# Side-chain swaps in an antibody Fv against a DUF1674 protein

The target was a DUF1674 domain-containing protein from an Alphaproteobacteria bacterium. Its site combined a helical face, including Glu21, Lys25, Tyr28 and Ile32, with a basic stretch from Lys67 to Arg70 and a tail ending at Phe74.

Target sequence: MSSTPPDKPDTTAAPPPDEQERRAKQSYEQGIIERGEAAVADAEGRLPPGATHEITGHDEAGRPILKRRRFSAF

Starting Fv: VH: EVHLVESGGGLVQPGRSLRLSCAASGFTLGYSDMHWVRQAPGKGLEWVSDINEDGDQIGYADSVKGRFTVSRDNAKNSLYLQMNSLRGEDTAIYYCAKEWMYPPSPRYRGIDVWGQGTTVTVSS VL: DIQMTQSPILLSASVGDRVTITCRASQSIGNYLNWYQQRTNGSPRLLIYAASNLQSGVPSRFSGSGSGTDFTLTINSLQPDDEADYYCQQMGVTPISTFGAGTRLEIK

Folding the sequences together gives this model.
């Protein structure tokens, strides 16, 4: 009874709310990167067609830092 | 549950100042662009201001530019609106509002959660 | 600023009716238009985004159409709970967002 349970986590317990939120944000941003929707802006600050996010740098883990473009000119 | 609660409204004289606060719960405010939207008595919605996640892209309606300052404190999960030089036409319910954290398409913007509002009355 | 003009200002209809509310932008906004519902004493609720897409949880009797400058919100088979004010909003084109003045829908 007191024997060590399997290494697998309890499947009825959800991750803490802040961890769930971080995972969701990371997953969303990974999708942006995988679809080719993130790019470094040119000298005039423009993104290529199809890009929705600017890469403004990289974090300490080497992941792109994304900034969403909030409006489009017509 | 995602929740926004505005506070700091009240009755003030023209020319005075007021600071509104909005407390967010159930989500990390730092992952969302945020808005202030107001509604004068018996009137429609008027967009007032927005601020992006990092606080470095800010917009104001022409009617409030130069008098109102939006700010956020992501560590406190809070949004603020400093309102200076208040006028009678600023009398309204002020809503704190949250943009989608993960829009259905990254090109589109939409406000998916609204607070209940706080009332500001500017009267002599 | 981009001006948003709604019509009609006031609309009266019966349960089961099909109603249409229009919104016109003073310049082209592509499909960057949202529709919101606000019931009496309530906060606004997003219905339609990008002119024609239903927000999650919104009944399919609501639909939107249009692009450029002319947009419509249609409510099929009007229900009692649809009594509300309806607002269009342009958002995502310029740094300034704007709402239409609203349409009040009353149920007879």
């Amino acid at each position: 009874m007191s024997s060590t349970p399997p290494d697998k986590p309890d499947t009825t317990a959800a991750p803490p709310p802040d961890e769930q939120e971080r995972r969701a944000k990371q997953s969303y941003e990974q999708g942006i990167i995988e679809r080719g929707e993130a790019a470094v802006a040119d000298a005039e600050g423009r993104l290529p067609p199809g890009a929705t996010h600017e890469i403004t740098g990289h974090d300490e883990a080497g992941r792109p830092i994304l900034k969403r473009r909030r409006f489009s000119a017509f | 549950e995602v929740h926004l609660v505005e506070s700091g409204g009240g009755l003030v004289q023209p020319g005075r100042s007021l600071r509104l606060s909005c407390a967010a719960s159930g989500f990390t405010l730092g992952y969302s662009d945020m808005h202030w939207v107001r509604q004068a008595p018996g009137k429609g919605l008027e967009w007032v201001s927005d601020i992006n996640e990092d606080g470095d892209q800010i917009g104001y309606a022409d009617s409030v530019k130069g008098r109102f300052t939006v700010s956020r404190d992501n560590a406190k999960n809070s949004l603020y609106l400093q309102m200076n030089s208040l006028r009678g036409e600023d009398t309204a319910i002020y809503y704190c509002a949250k943009e989608w954290m993960y829009p259905p398409s990254p090109r589109y913007r939409g406000i998916d959660v609204w607070g209940q509002g706080t009332t500001v009355t500017v009267s002599s | 600023d981009i001006q948003m003009t709604q019509s009609p200002i006031l609309l009266s209809a019966s349960v089961g009716d099909r109603v249409t509310i229009t919104c016109r932008a003073s310049q082209s906004i592509g499909n960057y238009l949202n529709w919101y519902q606000q019931r009496t004493n309530g906060s606004p609720r997003l219905l339609i985004y990008a002119a024609s897409n239903l927000q999650s949880g919104v009944p399919s009797r609501f639909s939107g159409s249009g692009s450029g400058t002319d947009f419509t919100l249609t409510i099929n088979s009007l229900q009692p709970d649809d009594e509300a004010d309806y607002y269009c909003q342009q958002m995502g084109v310029t740094p300034i967002s704007t709402f239409g003045a609203g349409t009040r829908l009353e149920i007879k």

All structures and binding effects were computed, and none was measured. Numbering is sequential along each chain. Antibody residues are marked VH or VL, and unmarked residues belong to the target. Each step was compared with the parent, the best design up to that point.

## Step 1: VH N52D, P103L and S105D

Predicted affinity rose with these swaps. In CDR-H2, VH Asp52 kept the asparagine's contact with Arg70 and added a salt bridge to Lys67, a plausible source of the gain. In CDR-H3, VH Leu103 lost a backbone hydrogen bond to Tyr28, and VH Asp105 made no lasting contact. This variant became the parent.

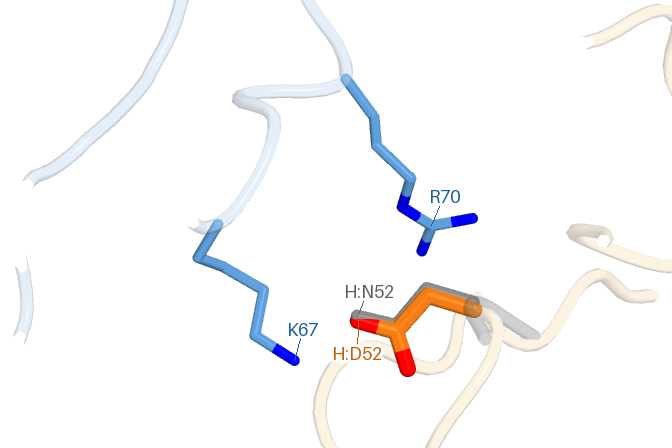
VH N52D near Lys67 and Arg70, with the old binder overlaid on the new pose: old side chain gray, new orange, target residues blue. Only one of the repeated predictions is pictured each time, with dashes for its possible hydrogen bonds; the text follows the consensus of the predictions, so the two can differ.

## Step 2: VH D52N, Y102P and P106S

The modelled interaction got weaker. Restoring VH Asn52 removed its Lys67 salt bridge, and VH Pro102 kept Tyr28 but lost Lys25. VH Ser106 traded nonpolar contact with Tyr28 and Ile32 for hydrogen bonds to Glu37 and Thr52, apparently too little compensation.

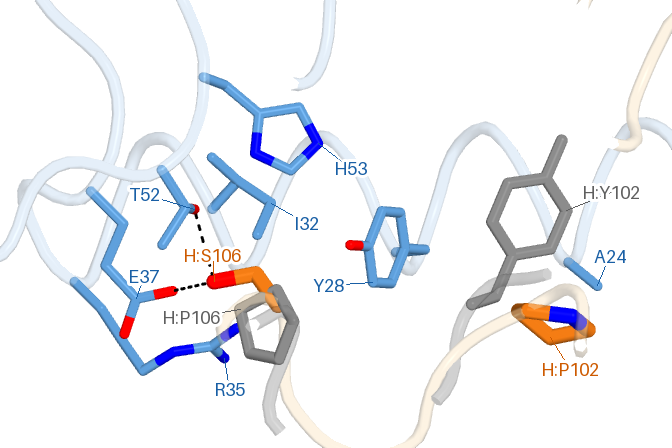
VH P106S and Y102P beside Tyr28, Ile32, Glu37 and Thr52.

## Step 3: VH D50Y and I51D, VL P95E

This combination was computed to be unfavorable. VH Tyr50 lay against Arg70 but could not replace the aspartate's salt bridge, although VH Glu99 picked one up. VH Asp51 found no partner, and VL Glu95 only grazed Phe71, where proline had nestled.

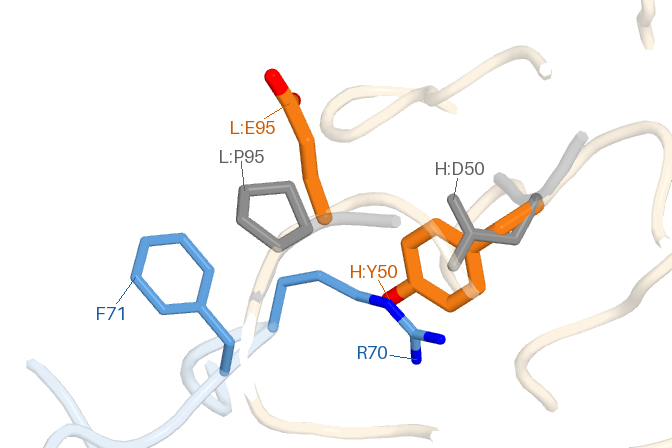
VH D50Y and VL P95E with Arg70 and Phe71.

## Step 4: VH D50N, VL P95S

The pair was predicted to diminish binding. VH Asn50 reduced the Arg70 salt bridge to a hydrogen bond, while VL Ser95 still contacted Phe71. Since asparagine closely matches aspartate in shape, the missing charge was the likelier cause.

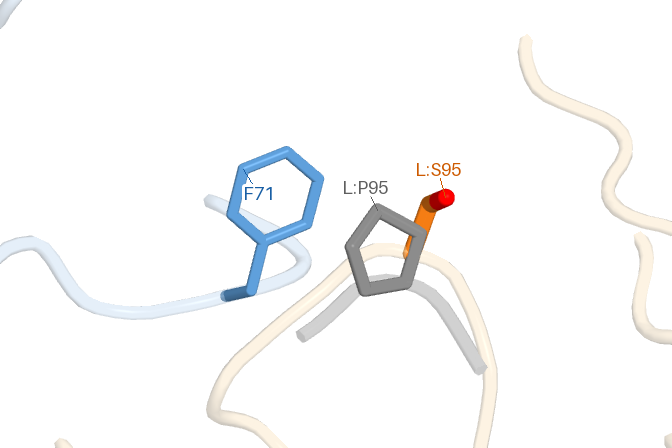
VL P95S next to Phe71.

## Step 5: VH D52N and R109Y, VL V93F

Predicted affinity fell. VH Tyr109 rested against Arg68 and removed a positive charge from beside the target's arginines, but gave up the hydrogen bond and packing with Arg70. VH Asn52 again lacked the Lys67 salt bridge. VL Phe93 contacted Phe71 and Ala73 instead of Phe74.

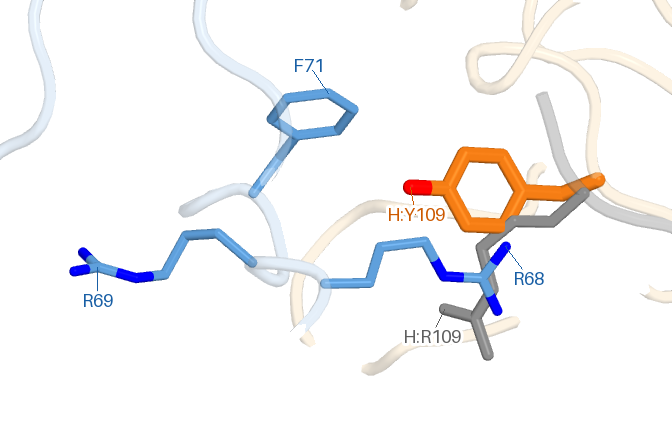
VH R109Y near Arg68, Arg69 and Phe71, with the old binder overlaid on the new pose.

## Step 6: VH D33E and M101H

These swaps weakened the modelled interaction. In CDR-H1, VH Glu33 preserved the salt bridges to Arg68 and Arg70, while VH His101 lost methionine's faint contact with Arg68. Elsewhere, VH Glu53 lost its Lys25 salt bridge. These contacts did not clearly explain the decline.

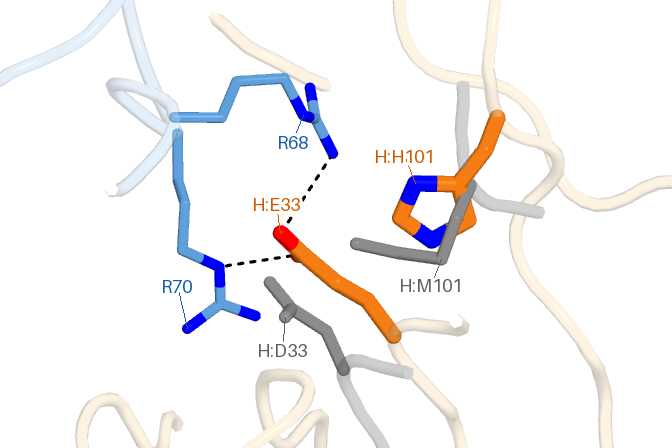
VH D33E and M101H with Arg68 and Arg70.

## Step 7: VH D33E and R109F, VL V93F

The computed effect was unfavorable. VH Glu33 held both arginines, but VH Phe109 left Arg70 for Arg68, and VL Phe93 lost Phe74 and merely brushed Phe71. As in step 5, relieving like-charge crowding did not appear to offset the other changes.

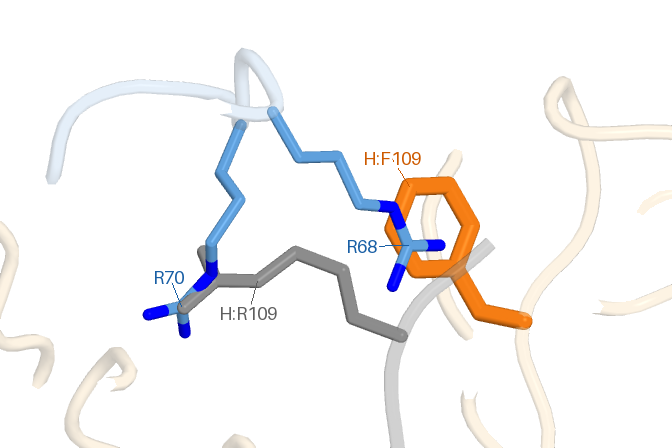
VH R109F beside Arg68 and Arg70.

## Step 8: VH Y31Q, I51K and D54S

Predicted affinity fell sharply, and the complex could not be modelled reliably. In the parent, VH Tyr31 had covered Pro17, Glu21 and Lys25, and VH Asp54 had paired with Lys67. Removing that ring and charge, while adding VH Lys51 near Arg70, may have disturbed both the helical and basic contacts.

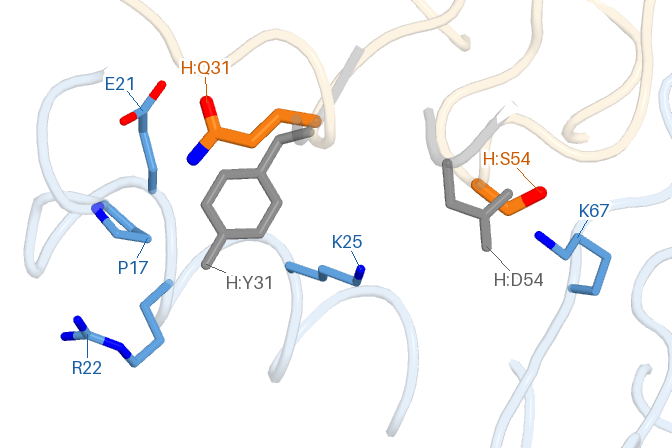
VH Y31Q and D54S overlaid on the parent's pose, with Pro17, Glu21, Lys25 and Lys67.

## Step 9: VL T94S and P95K

Predicted affinity was essentially unchanged, and the parent was retained. In CDR-L3, VL Ser94 skimmed Phe71 as threonine had, and VL Lys95 maintained proline's packing against that ring. This tolerance pointed further toward VH Asp50 as the important loss in step 4.

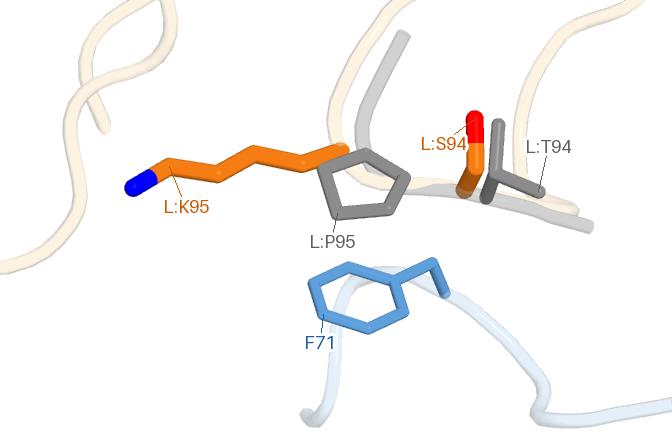
VL P95K and T94S at Phe71.

## Step 10: VH E99Q and R109G, VL G92D

This set was computed to be strongly unfavorable, and no dependable pose emerged. The swaps removed the charge with which VH Glu99 bridged to Arg68 and the VH Arg109 side chain that lay along Arg70. VL Gly92 had shared a backbone hydrogen bond with Ser72, which a larger residue might have hindered.

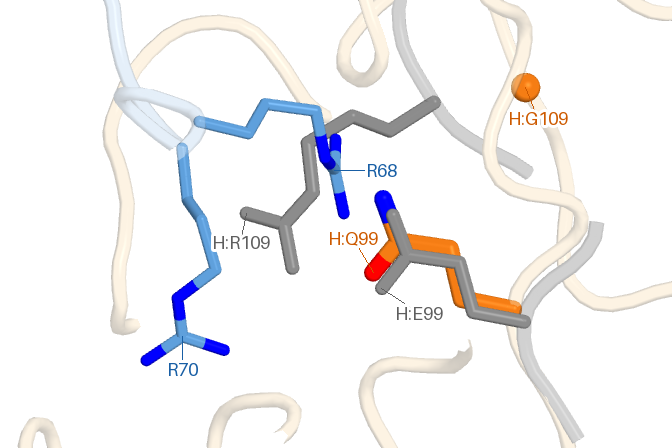
VH R109G and E99Q overlaid on the parent's pose, with Arg68 and Arg70.

## Step 11: VH Y31H and D50F

The modelled interaction got much weaker, and the pose shifted. VH His31 hydrogen-bonded to Glu21 but lost Pro17 and Lys25. VH Phe50 lay against Arg70 and Phe71 without a salt bridge. As in step 3, VH Glu99 paired with Arg70, evidently without restoring the interface.

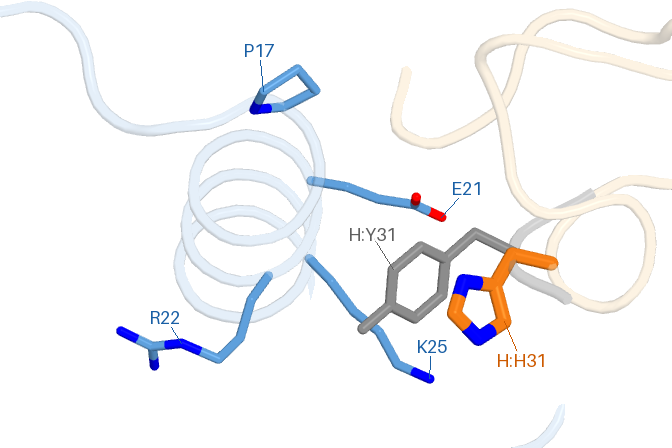
VH Y31H near Pro17, Glu21, Arg22 and Lys25.

## Step 12: VH Y102M, P106G and R109Y

These swaps were predicted to diminish binding greatly, leaving the placement uncertain. They replaced the CDR-H3 residues that had contacted Lys25, Tyr28, Ile32, Thr52 and Arg70. Exchanging rigid proline for glycine could also have loosened the loop.

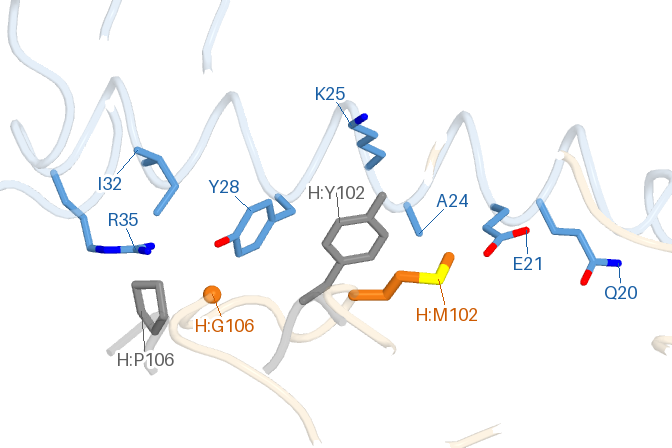
VH P106G and Y102M with Lys25, Tyr28 and Ile32.

## Step 13: VH W100D and Y102F

The pair was predicted to boost binding. VH Phe102 kept Lys25 and Tyr28 and also reached Ala24, so the tyrosine hydroxyl seemed dispensable. VH Asp100, like the tryptophan, had no persistent contact, though its charge may have suited the basic site. Nearby, VH Met101 settled against Arg68 and VH Leu103 gained a backbone hydrogen bond to Tyr28, while VH Glu53 lost Lys25. Neither swap was tested alone, and both were carried into the new parent.

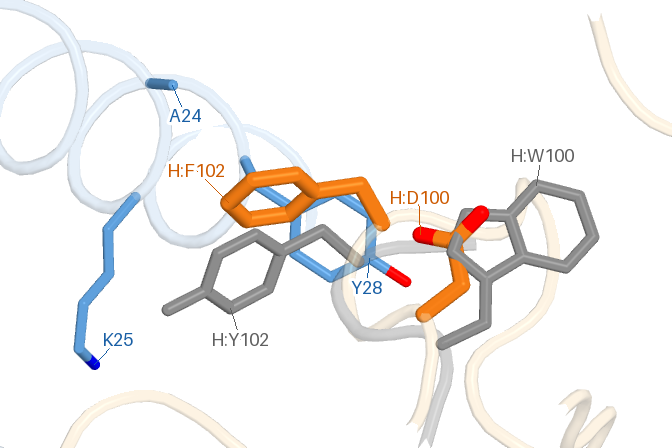
VH Y102F and W100D with Ala24, Lys25 and Tyr28.

## Step 14: VH L103R and R109K, VL G92L

Predicted affinity dropped steeply. VH Arg103 lost the hydrogen bond to Tyr28. VH Lys109 stayed near the like-charged Arg68 but lost Arg70, suggesting that positive charge alone could not replace arginine. VL Leu92 touched Ala73 but forfeited the backbone hydrogen bond glycine made to it in this parent.

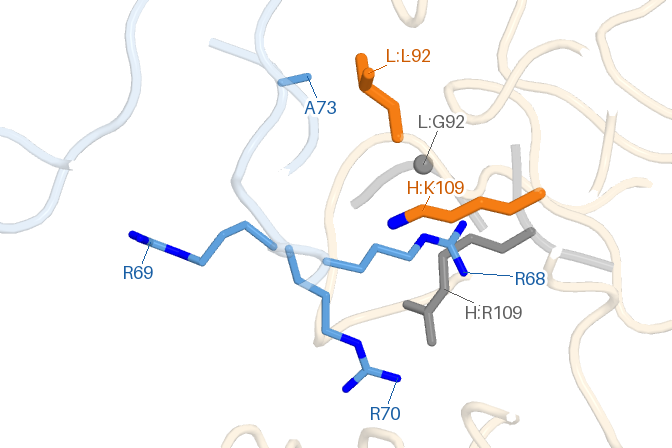
VH R109K and VL G92L with Arg68, Arg70 and Ala73.

## Step 15: VH F102L and R107Y

The computed result was markedly unfavorable. VH Leu102 retained Tyr28 but lost Ala24 and Lys25. VH Tyr107 added Arg69 and Ser72 to arginine's contacts with Thr52 and Phe71, yet VL Tyr32 and VL Gly92 lost their hold on the tail. The larger ring-shaped surface at VH 107 may have displaced them.

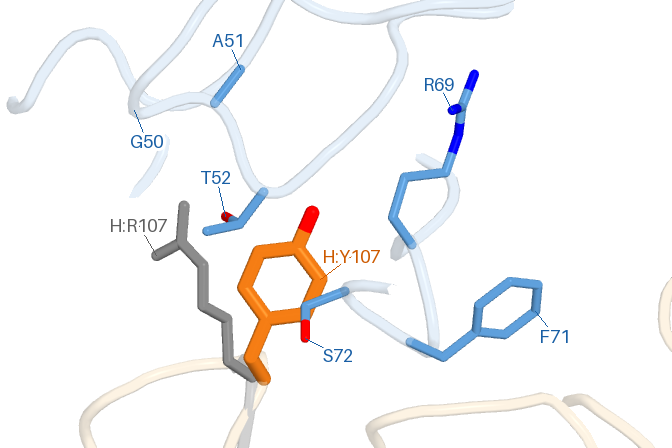
VH R107Y among Thr52, Arg69, Phe71 and Ser72.

## The final design and what the target wants

The best design came from step 13 and carried VH N52D, W100D, Y102F, P103L and S105D, with VL unchanged. Its predicted binding was far stronger than the start's, and the modelled interface was moderately confident.

Final Fv: VH: EVHLVESGGGLVQPGRSLRLSCAASGFTLGYSDMHWVRQAPGKGLEWVSDIDEDGDQIGYADSVKGRFTVSRDNAKNSLYLQMNSLRGEDTAIYYCAKEDMFLPDPRYRGIDVWGQGTTVTVSS VL: DIQMTQSPILLSASVGDRVTITCRASQSIGNYLNWYQQRTNGSPRLLIYAASNLQSGVPSRFSGSGSGTDFTLTINSLQPDDEADYYCQQMGVTPISTFGAGTRLEIK

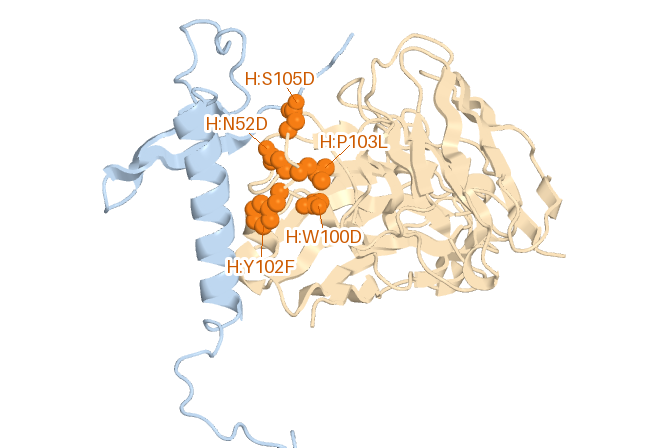
The final complex, with the target pale blue, the binder pale orange and side chains that differ from the start as orange spheres.

Because swaps always came in groups, preferences at single positions remained inferences. The predictions favored acids facing the basic stretch: VH Asp52, Asp54 and Asp56 at Lys67, and VH Asp33, Asp50 and Glu99 around Arg68 and Arg70. On the helix, they favored aromatic rings at VH 31 and VH 102, with VH Pro106 against Ile32 and VH Thr28 hydrogen-bonded to Glu21. At the tail, they favored VL Gly92 for backbone pairing and VL Tyr32 for packing, while VL 94 and VL 95 tolerated some change.

The predictions argued against neutralizing those acids, lengthening VH Asp33, or replacing VH Tyr31 or the ring at VH 102. They also favored keeping VH Arg109 along Arg70 despite the like charges, since every variant that replaced it fared worse.